# A nanobody against a DUF2325 domain

How can a few antibody loops hold a surface that is partly oily and partly charged? This site, on a DUF2325 domain-containing protein from Bacillota, mixes nonpolar side chains with acids, bases and exposed backbone. Covering the nonpolar parts releases water, but any polar group buried along the way needs a new partner.

The target sequence: MSVVIIGGHERMERIYKDTGKKHGCKVKVFTKMQGNLMKRIGNPDYIVTFTDVVSHKLLDMTMKISRKKNIPNLRCHNSSLQALENALMEVKSNAKVNSLKKNQI

The starting nanobody: QVQLVESGGGLVQPGRSLRLSCAASGYGFSTWDSAWYRQAPGKQRELVASILSDGRIDYADSVKGRFTISRDNGKNTVYLQMNSLKPEDTAVYYCNVGINFYWGQGTQVTVSS

The predicted pose of the binder on its target:
């Protein structure tokens, strides 16, 4: 399962990636706006967005990409490690349900 | 586990109004990013209206001025007021909470003479 993490603290990027691996996820992390973000994000199964620490530009672009590519995006108000753990559990629960209904969206 | 239940669909004549409701149950999301989508037969699902947790509201051009999205946080419910309905508004309307994250089962709206 592939997950893109958007926002949060730059100093936490390695920790975000390691936490994703612990949950069996392939993880990319973008804490700052970058050129060609649409291509760099690709087509992950899920996006998790930290809204407490994120630039407006990165947040708005991520929302546009998520809607255009129909990628599920869970927004988390809190960028703590526990909040990421909770978000990843929610993503995994959603993926389990959606595996039976993926062709209906 | 969040469940979404849409209601308020039906058959109406052109020019009439309907009000759709989407009630959310359960815990597990921290935002009130909500949207209504619709899918007509043989067409792709399209965004109709959205209301984000920060209060930003957007409408598809085809419904702007006729449809109004609103939210009641106390009731955990999102509404779509649809005025001046046209035959081209005929579709199954889907509630979405989170950006593409939680989906309802849909409610049929049919606008016909």
């Amino acid at each position: 399962m592939s997950v893109v993490i958007i926002g949060g603290h730059e100093r936490m990027e390695r920790i975000y990636k390691d936490t994703g691996k612990k949950h069996g996820c392939k993880v990319k992390v973008f804490t700052k706006m970058q050129g060609n973000l649409m291509k760099r994000i690709g087509n992950p199964d899920y996006i998790v967005t930290f809204t407490d620490v994120v630039s407006h530009k990165l947040l708005d672009m991520t929302m546009k990409i998520s809607r255009k590519k129909n990628i599920p995006n869970l927004r988390c108000h809190n960028s703590s490690l526990q909040a990421l753990e909770n978000a990843l559990m929610e993503v995994k629960s959603n993926a389990k349900v959606n595996s039976l209904k993926k062709n209906q969206i | 586990q969040v469940q979404l239940v849409e209601s308020g669909g039906g058959l109406v004549q052109p020019g009439r109004s309907l009000r759709l409701s989407c009630a959310a149950s359960g815990y597990g999301f921290s935002t009130w990013d909500s949207a209504w989508y619709r899918q007509a037969p043989g067409k792709q699902r399209e965004l109709v209206a959205s209301i984000l947790s920060d209060g930003r509201i957007d409408y598809a051009d085809s419904v702007k001025g006729r449809f109004t999205i609103s939210r009641d946080n106390g009731k955990n419910t999102v509404y779509l007021q649809m005025n001046s309905l046209k035959p081209e508004d005929t579709a199954v309307y889907y509630c979405n909470v989170g950006i593409n994250f939680y989906w309802g089962q849909g409610t049929q709206v049919t606008v016909s003479s």

Residues are numbered sequentially along each chain, without an antibody numbering scheme. All structures and binding outcomes here come from computer modelling, not from measurement.

At the start, the binder's CDR3 loop runs along the target's N70 to L74 and reaches the helix bearing E90 and N94. Binder D33 in CDR1 pairs with target R75, and binder L52 in CDR2 rests on target M63. Each trial mutates the running best, initially this design, and is compared with it.

## CDR3 and the patch around target Y46

Problem: Do N to S at position 100 and F to L at position 101, both in CDR3, make a weaker or stronger partner for the target?

Solution: Weaker, the model predicts. Binder N100 hydrogen-bonds to the backbone of target S66 and lies against N70, while binder F101 nestles among target Y46, P72, L74, E90, V91 and N94. With both side chains smaller, no reliable pose emerges, and neither mutation can be blamed alone.

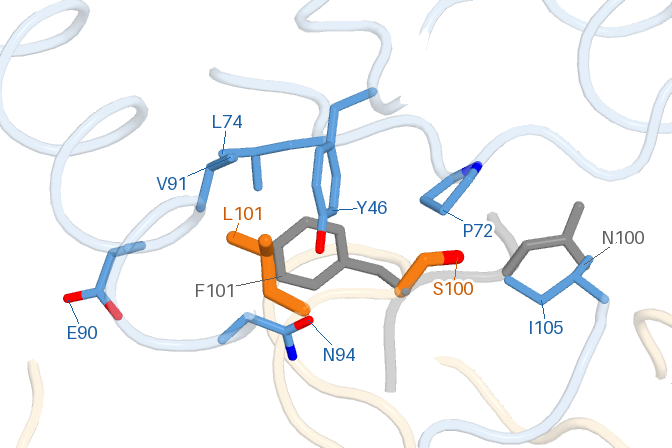
F to L at position 101 and N to S at position 100, near target Y46, P72 and L74, with old side chains gray, new ones orange and target residues blue. Each close-up shows one of several predicted models, with close polar atoms joined by dashes; the discussion ignores those that don't recur across predictions.

Problem: Is it true that G to K at position 28 in CDR1, with F to D at position 101, leaves binding unaffected?

Solution: No, predicted binding drops. Binder G28 has no lasting contact to lose, whereas D101 brings a negative charge to a largely nonpolar patch beside target E90. That may be why the variant has no dependable placement, though K28 could contribute.

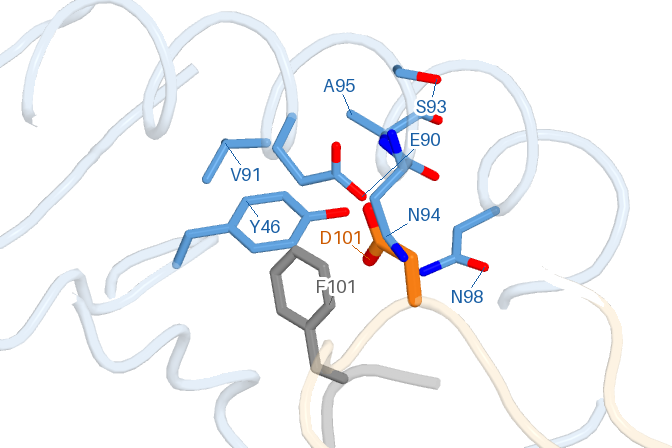
F to D at position 101, overlaid on the earlier pose near target Y46, E90 and N94.

Problem: Can you tell me whether F to P at position 101 damages the interface?

Solution: Yes, binding is expected to suffer. Besides packing its ring, binder F101 hydrogen-bonds through its backbone to target N94. Proline removes the ring and the backbone NH and constrains the loop, any of which could explain the uncertain pose. The starting design remains the running best.

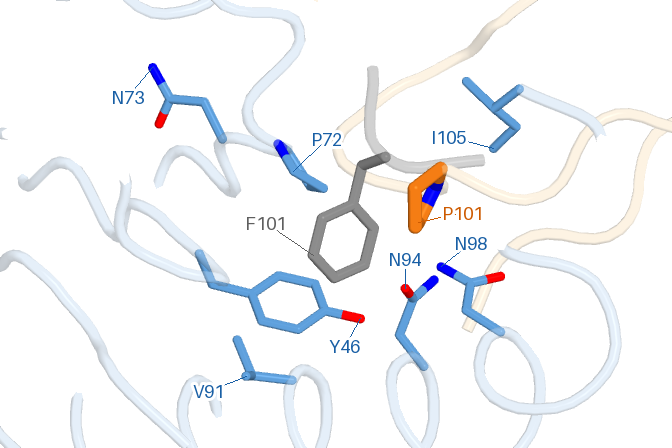
F to P at position 101, overlaid on the earlier pose near target Y46, P72 and N94.

Problem: If T to D at position 31 in CDR1 and F to L at position 101 go into the binder, is the complex more or less stable?

Solution: Much more stable, by prediction. Where T31 has no steady partner, D31 hydrogen-bonds to target H77. Binder L101 covers less than phenylalanine but keeps target Y46, L74 and the backbone bond to N94. Binder Y27 also settles against target E90, and binder Y102 against N94. Leucine also appears in the first trial, so its companion mutation seems to matter. Both mutations carry forward into the running best.

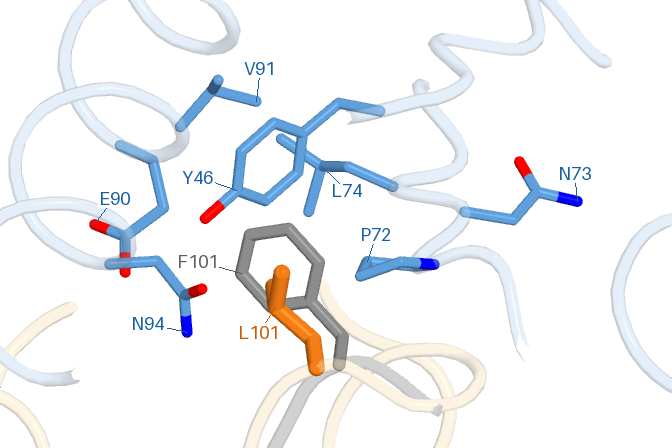
F to L at position 101, beside target Y46, L74 and N94.

## CDR3 along the target's loop and strand

Problem: Is the variant with Y to L at position 27 in CDR1 and N to P at position 100 a weaker or stronger partner?

Solution: Far weaker, according to the model, which cannot place it convincingly. The mutations remove the binder ring lying on target E90 and the amide bonded to target S66. Proline may also distort CDR3, but the effects cannot be separated.

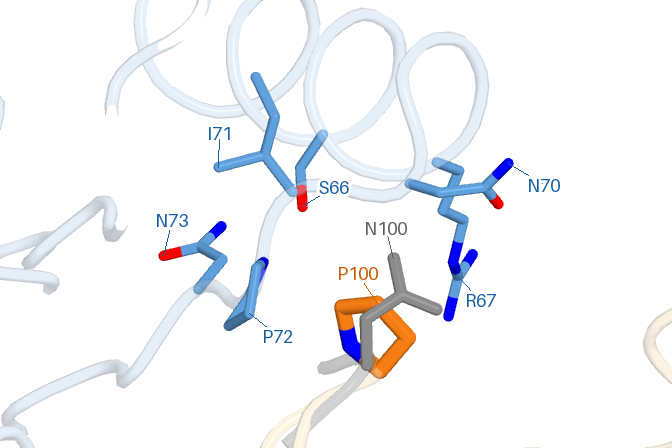
N to P at position 100, overlaid on the earlier pose near target S66, N70 and I71.

Problem: Is binding indifferent to W to Y at position 32 in CDR1 together with L to V at position 101?

Solution: No, computed binding falls. Binder W32 has no regular contact, and Y32 only grazes target L74. Binder V101 keeps target Y46 and L74, trades packing on N94 for P72 and N73, and extends its backbone bonding to N98. These contacts do not explain the decline.

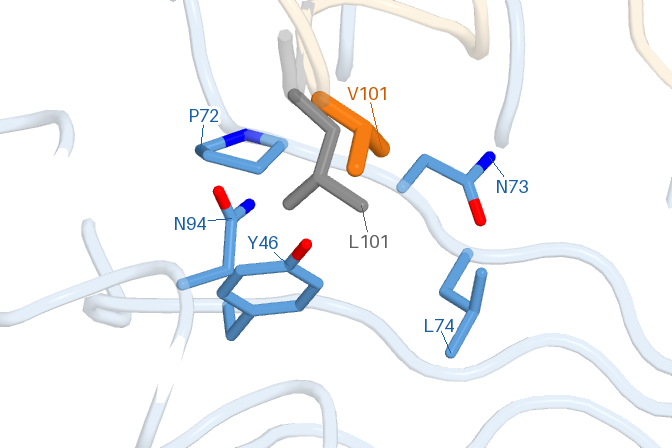
L to V at position 101, among target Y46, P72, N73 and L74.

Problem: Do I to F at position 99 and N to D at position 100, neighbors in CDR3, damage the interface?

Solution: Yes, predicted binding suffers, and the pose shifts. Binder F99 still touches target M63, but the backbone pairing with target N73 passes from position 99 to D100, which also forms a salt bridge with target R67. Despite new CDR1 contacts, binder D33 loses its salt bridge to target R75, and binder L101 loses target Y46 and its bond to N94. The new arrangement apparently costs more than it returns.

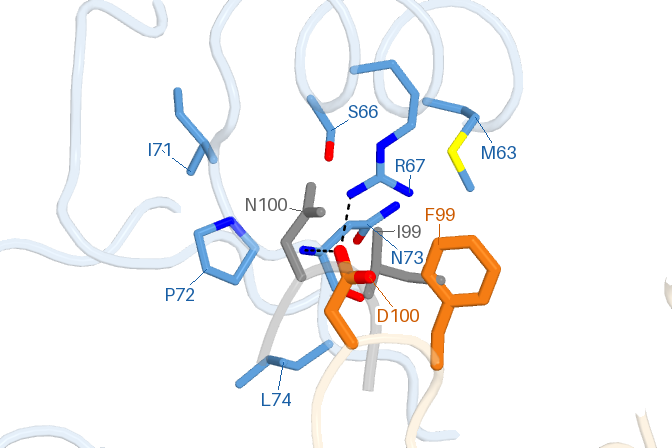
N to D at position 100 and I to F at position 99, near target M63, R67 and N73.

Problem: With D to Q at position 54 in CDR2 and I to N at position 99, is the complex more or less stable?

Solution: Much less stable, the model suggests, with no trustworthy pose. Binder D54 only skims target R75, whereas I99 packs against target M63, R67 and N73. Putting a polar amide against methionine seems the likelier cause, although the lost charge at position 54 may matter too.

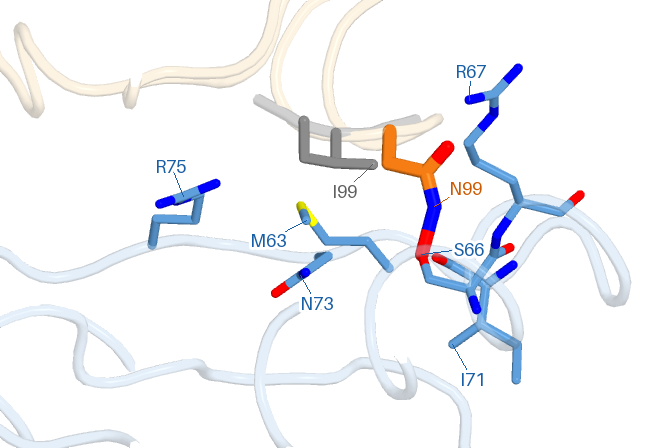
I to N at position 99, near target M63, R67 and N73.

Problem: Do W to Y at position 32 and L to F at position 101 give a weaker or stronger partner?

Solution: Weaker, in the prediction. Binder F101 regains target P72, E90 and V91, but binder Y102 slips off target N94, and Y32 merely brushes target L74 and R75. Broader contact is no guarantee of improvement. Both variants with Y32 fall behind, so it is a suspect, though never tested alone. The running best still carries D31 and L101.

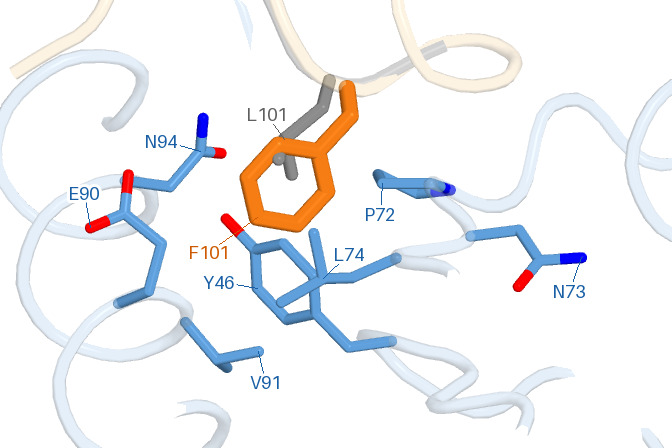
L to F at position 101, among target Y46, P72, L74 and V91.

## CDR1 and CDR3 at the edges of the patch

Problem: Is it true that W to K at position 32, on its own, leaves binding unaffected?

Solution: No, binding is predicted to rise. Binder K32 replaces a ring that has no steady contact and forms a salt bridge with target E90, plausibly because a long, positive side chain can reach that acid. Binder Y27 leaves E90, while binder N100 gains a hydrogen bond to the backbone of target I71. K32 joins the running best.

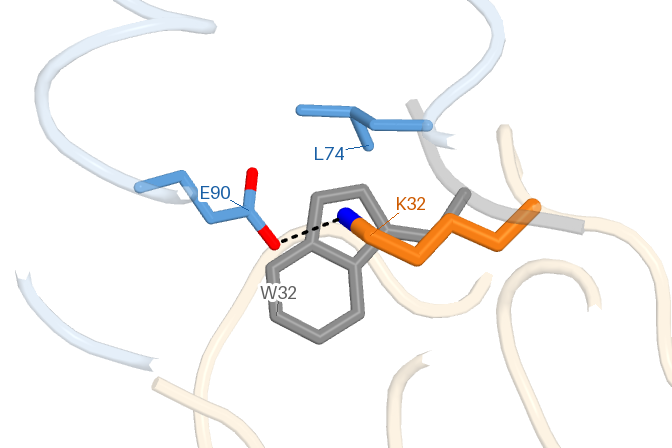
W to K at position 32, near target L74 and E90.

Problem: Can you tell me whether D to L at position 31 and N to L at position 100 harm the interface?

Solution: No, they benefit modelled binding. Binder L31 gives up a backbone hydrogen bond to target H77 and finds no steady replacement. Binder L100 exchanges hydrogen bonds to target S66 and I71 for packing across N70, I71 and P72. Binder L101 moves its packing from target N94 to P72, and binder K32 loses its salt bridge. Nonpolar cover of the target's loop may outweigh these losses, though neither mutation is isolated. Both enter the running best.

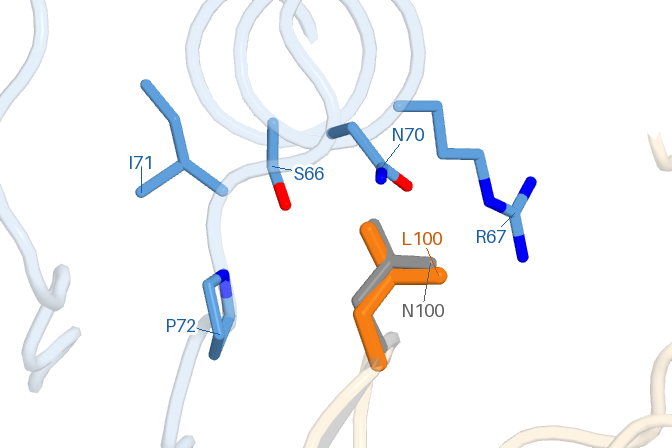
N to L at position 100, beside target N70, I71 and P72.

Problem: If D to N at position 33 in CDR1 and I to L at position 99 go in, is the complex more or less stable?

Solution: Far less stable, as computed, and its pose is unresolved. Binder N33 lacks the charge that pairs with target R75. Binder L99 stays nonpolar but branches differently from I99, which fits against target M63, N73 and R75. Either seemingly mild change could be responsible.

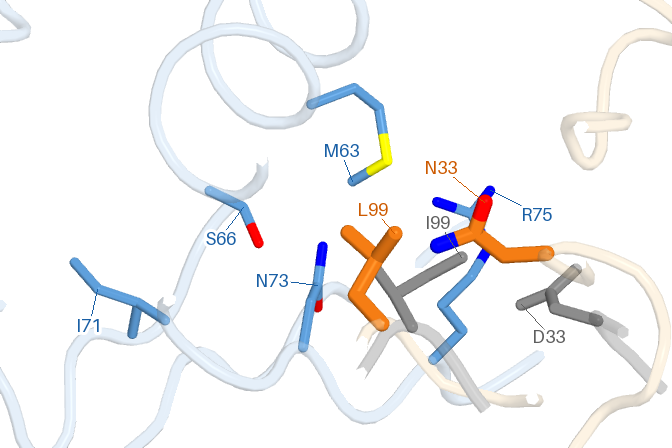
I to L at position 99 and D to N at position 33, near target M63, N73 and R75.

Problem: Do L to T at position 100 and Y to N at position 102, both in CDR3, make a weaker or stronger partner?

Solution: Much weaker, the model predicts, and no clear pose remains. Threonine offers less nonpolar surface to target I71 and P72, and asparagine is probably too short to reproduce the hydrogen bond from binder Y102 to target E90.

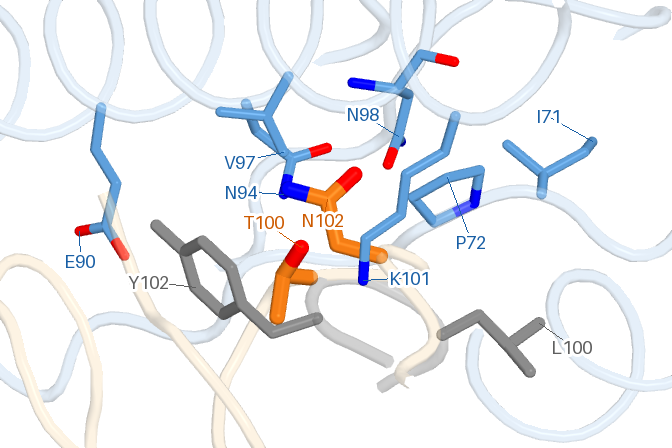
L to T at position 100 and Y to N at position 102, overlaid on the earlier pose near target I71, P72 and E90.

## CDR2 and the helix-facing part of CDR3

Problem: Is binding unchanged by S to G at position 50 in CDR2 with L to H at position 101?

Solution: No, predicted binding drops sharply, and the placement becomes uncertain. Binder S50 hardly reaches target R67, while L101 sits against target Y46, P72 and L74. Histidine's polar ring probably suits that patch poorly, though glycine might also loosen CDR2.

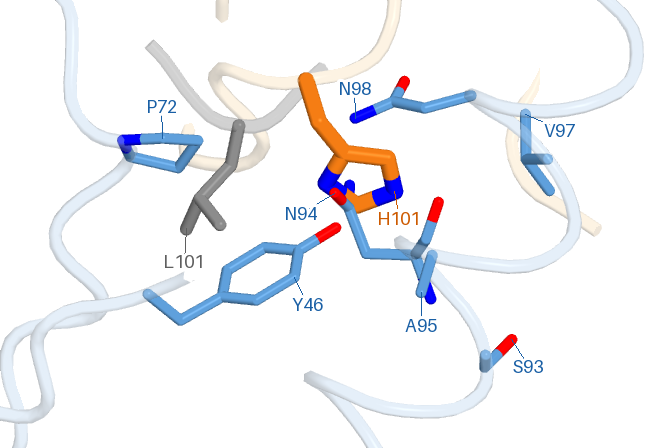
L to H at position 101, overlaid on the earlier pose near target Y46, P72 and N94.

Problem: Does L to E at position 101, with nothing else changed, damage the interface?

Solution: Yes, binding is expected to suffer badly, and no credible pose is found. Here the loss belongs to a single mutation. A carboxylate against target Y46, P72 and L74 would presumably shed water without gaining a positive partner, which fits the earlier result with aspartate.

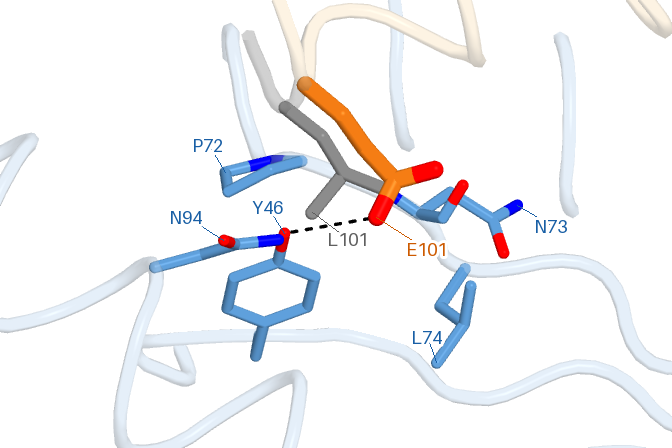
L to E at position 101, near target Y46, P72 and L74.

Problem: With D to E at position 33 and Y to D at position 102, is the complex more or less stable?

Solution: Far less stable in the model, which settles on no firm pose. Binder E33 keeps its charge, but its extra length may misalign the salt bridge with target R75. Binder D102 replaces a hydrogen-bond donor to target E90 with an acid that may repel it.

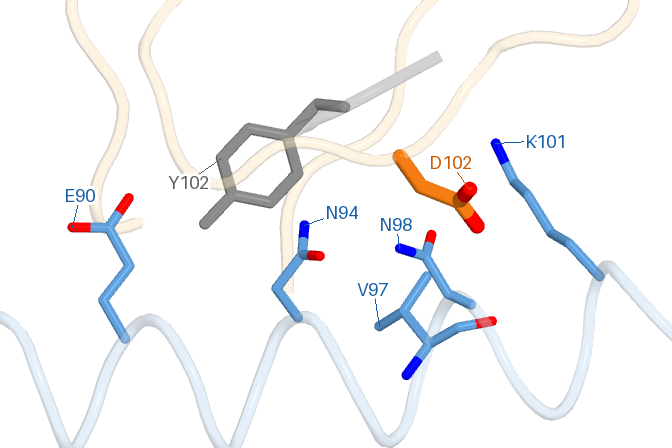
Y to D at position 102, overlaid on the earlier pose near target E90, N94 and K101.

Problem: Does L to F at position 52 in CDR2 make a weaker or stronger partner?

Solution: Weaker, by prediction. Binder L52 packs against target M63, whereas F52 makes only glancing contact with M63, R67 and R75. The larger, flat ring seems to fit less snugly than branched leucine.

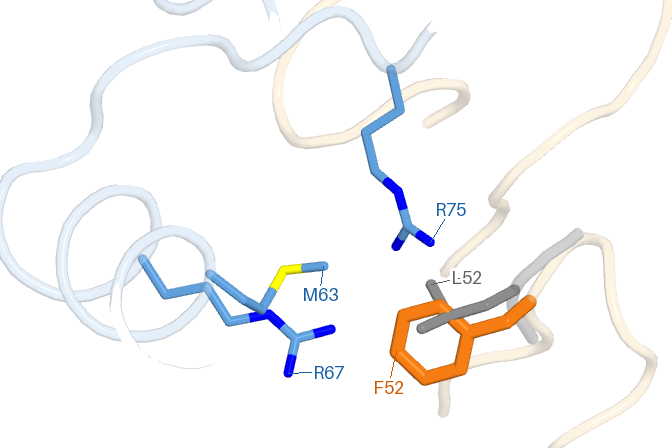
L to F at position 52, near target M63, R67 and R75.

Problem: Is it true that L to Q at position 101 and Y to F at position 102 leave binding unaffected?

Solution: No, computed binding falls steeply, leaving the pose in doubt. Binder Q101 brings a polar amide to target Y46, P72 and L74, and F102 lacks the hydroxyl that bonds to target E90. Either could account for the loss.

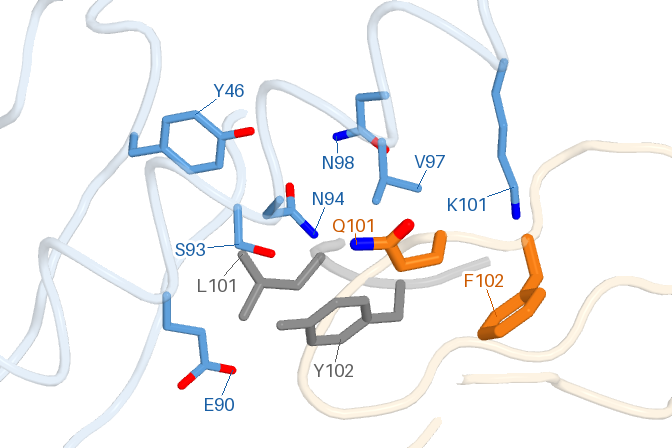
L to Q at position 101 and Y to F at position 102, overlaid on the earlier pose near target Y46, E90 and N94.

## The whole interface

The overall best design carries T to L at position 31, W to K at position 32, N to L at position 100 and F to L at position 101. Its interface is modelled with confidence, and its predicted binding is far better than the starting design's.

Its sequence: QVQLVESGGGLVQPGRSLRLSCAASGYGFSLKDSAWYRQAPGKQRELVASILSDGRIDYADSVKGRFTISRDNGKNTVYLQMNSLKPEDTAVYYCNVGILLYWGQGTQVTVSS

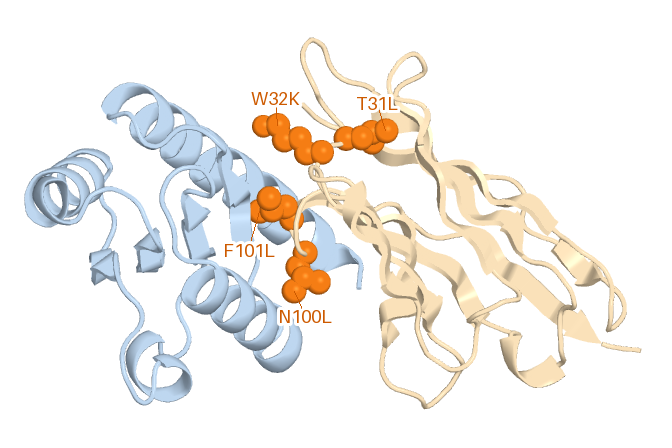
The final complex, with the target pale blue, the binder pale orange and side chains that differ from the start shown as orange spheres.

The predictions favor a nonpolar run at binder positions 99 to 101. Isoleucine at 99 covers target M63 and pairs its backbone with N73. Leucine at 100 lies across target N70, I71 and P72. Leucine at 101 meets target Y46, P72 and L74, with a backbone bond to N94.

Around this core, the models favor aspartate at binder position 33 for target R75, tyrosine at 102 for target E90, and leucine at 52 for target M63. The binder's framework adds R45 against target N70 and L47 against R67. Lysine at 32 helps when introduced, although its salt bridge does not persist, and L31 has no steady contact.

The predictions argue against charged or polar side chains at binder position 101, proline at 100 or 101, and phenylalanine at 52. They also discourage replacing D33, I99 or Y102, with the caution that those positions only ever change alongside another mutation.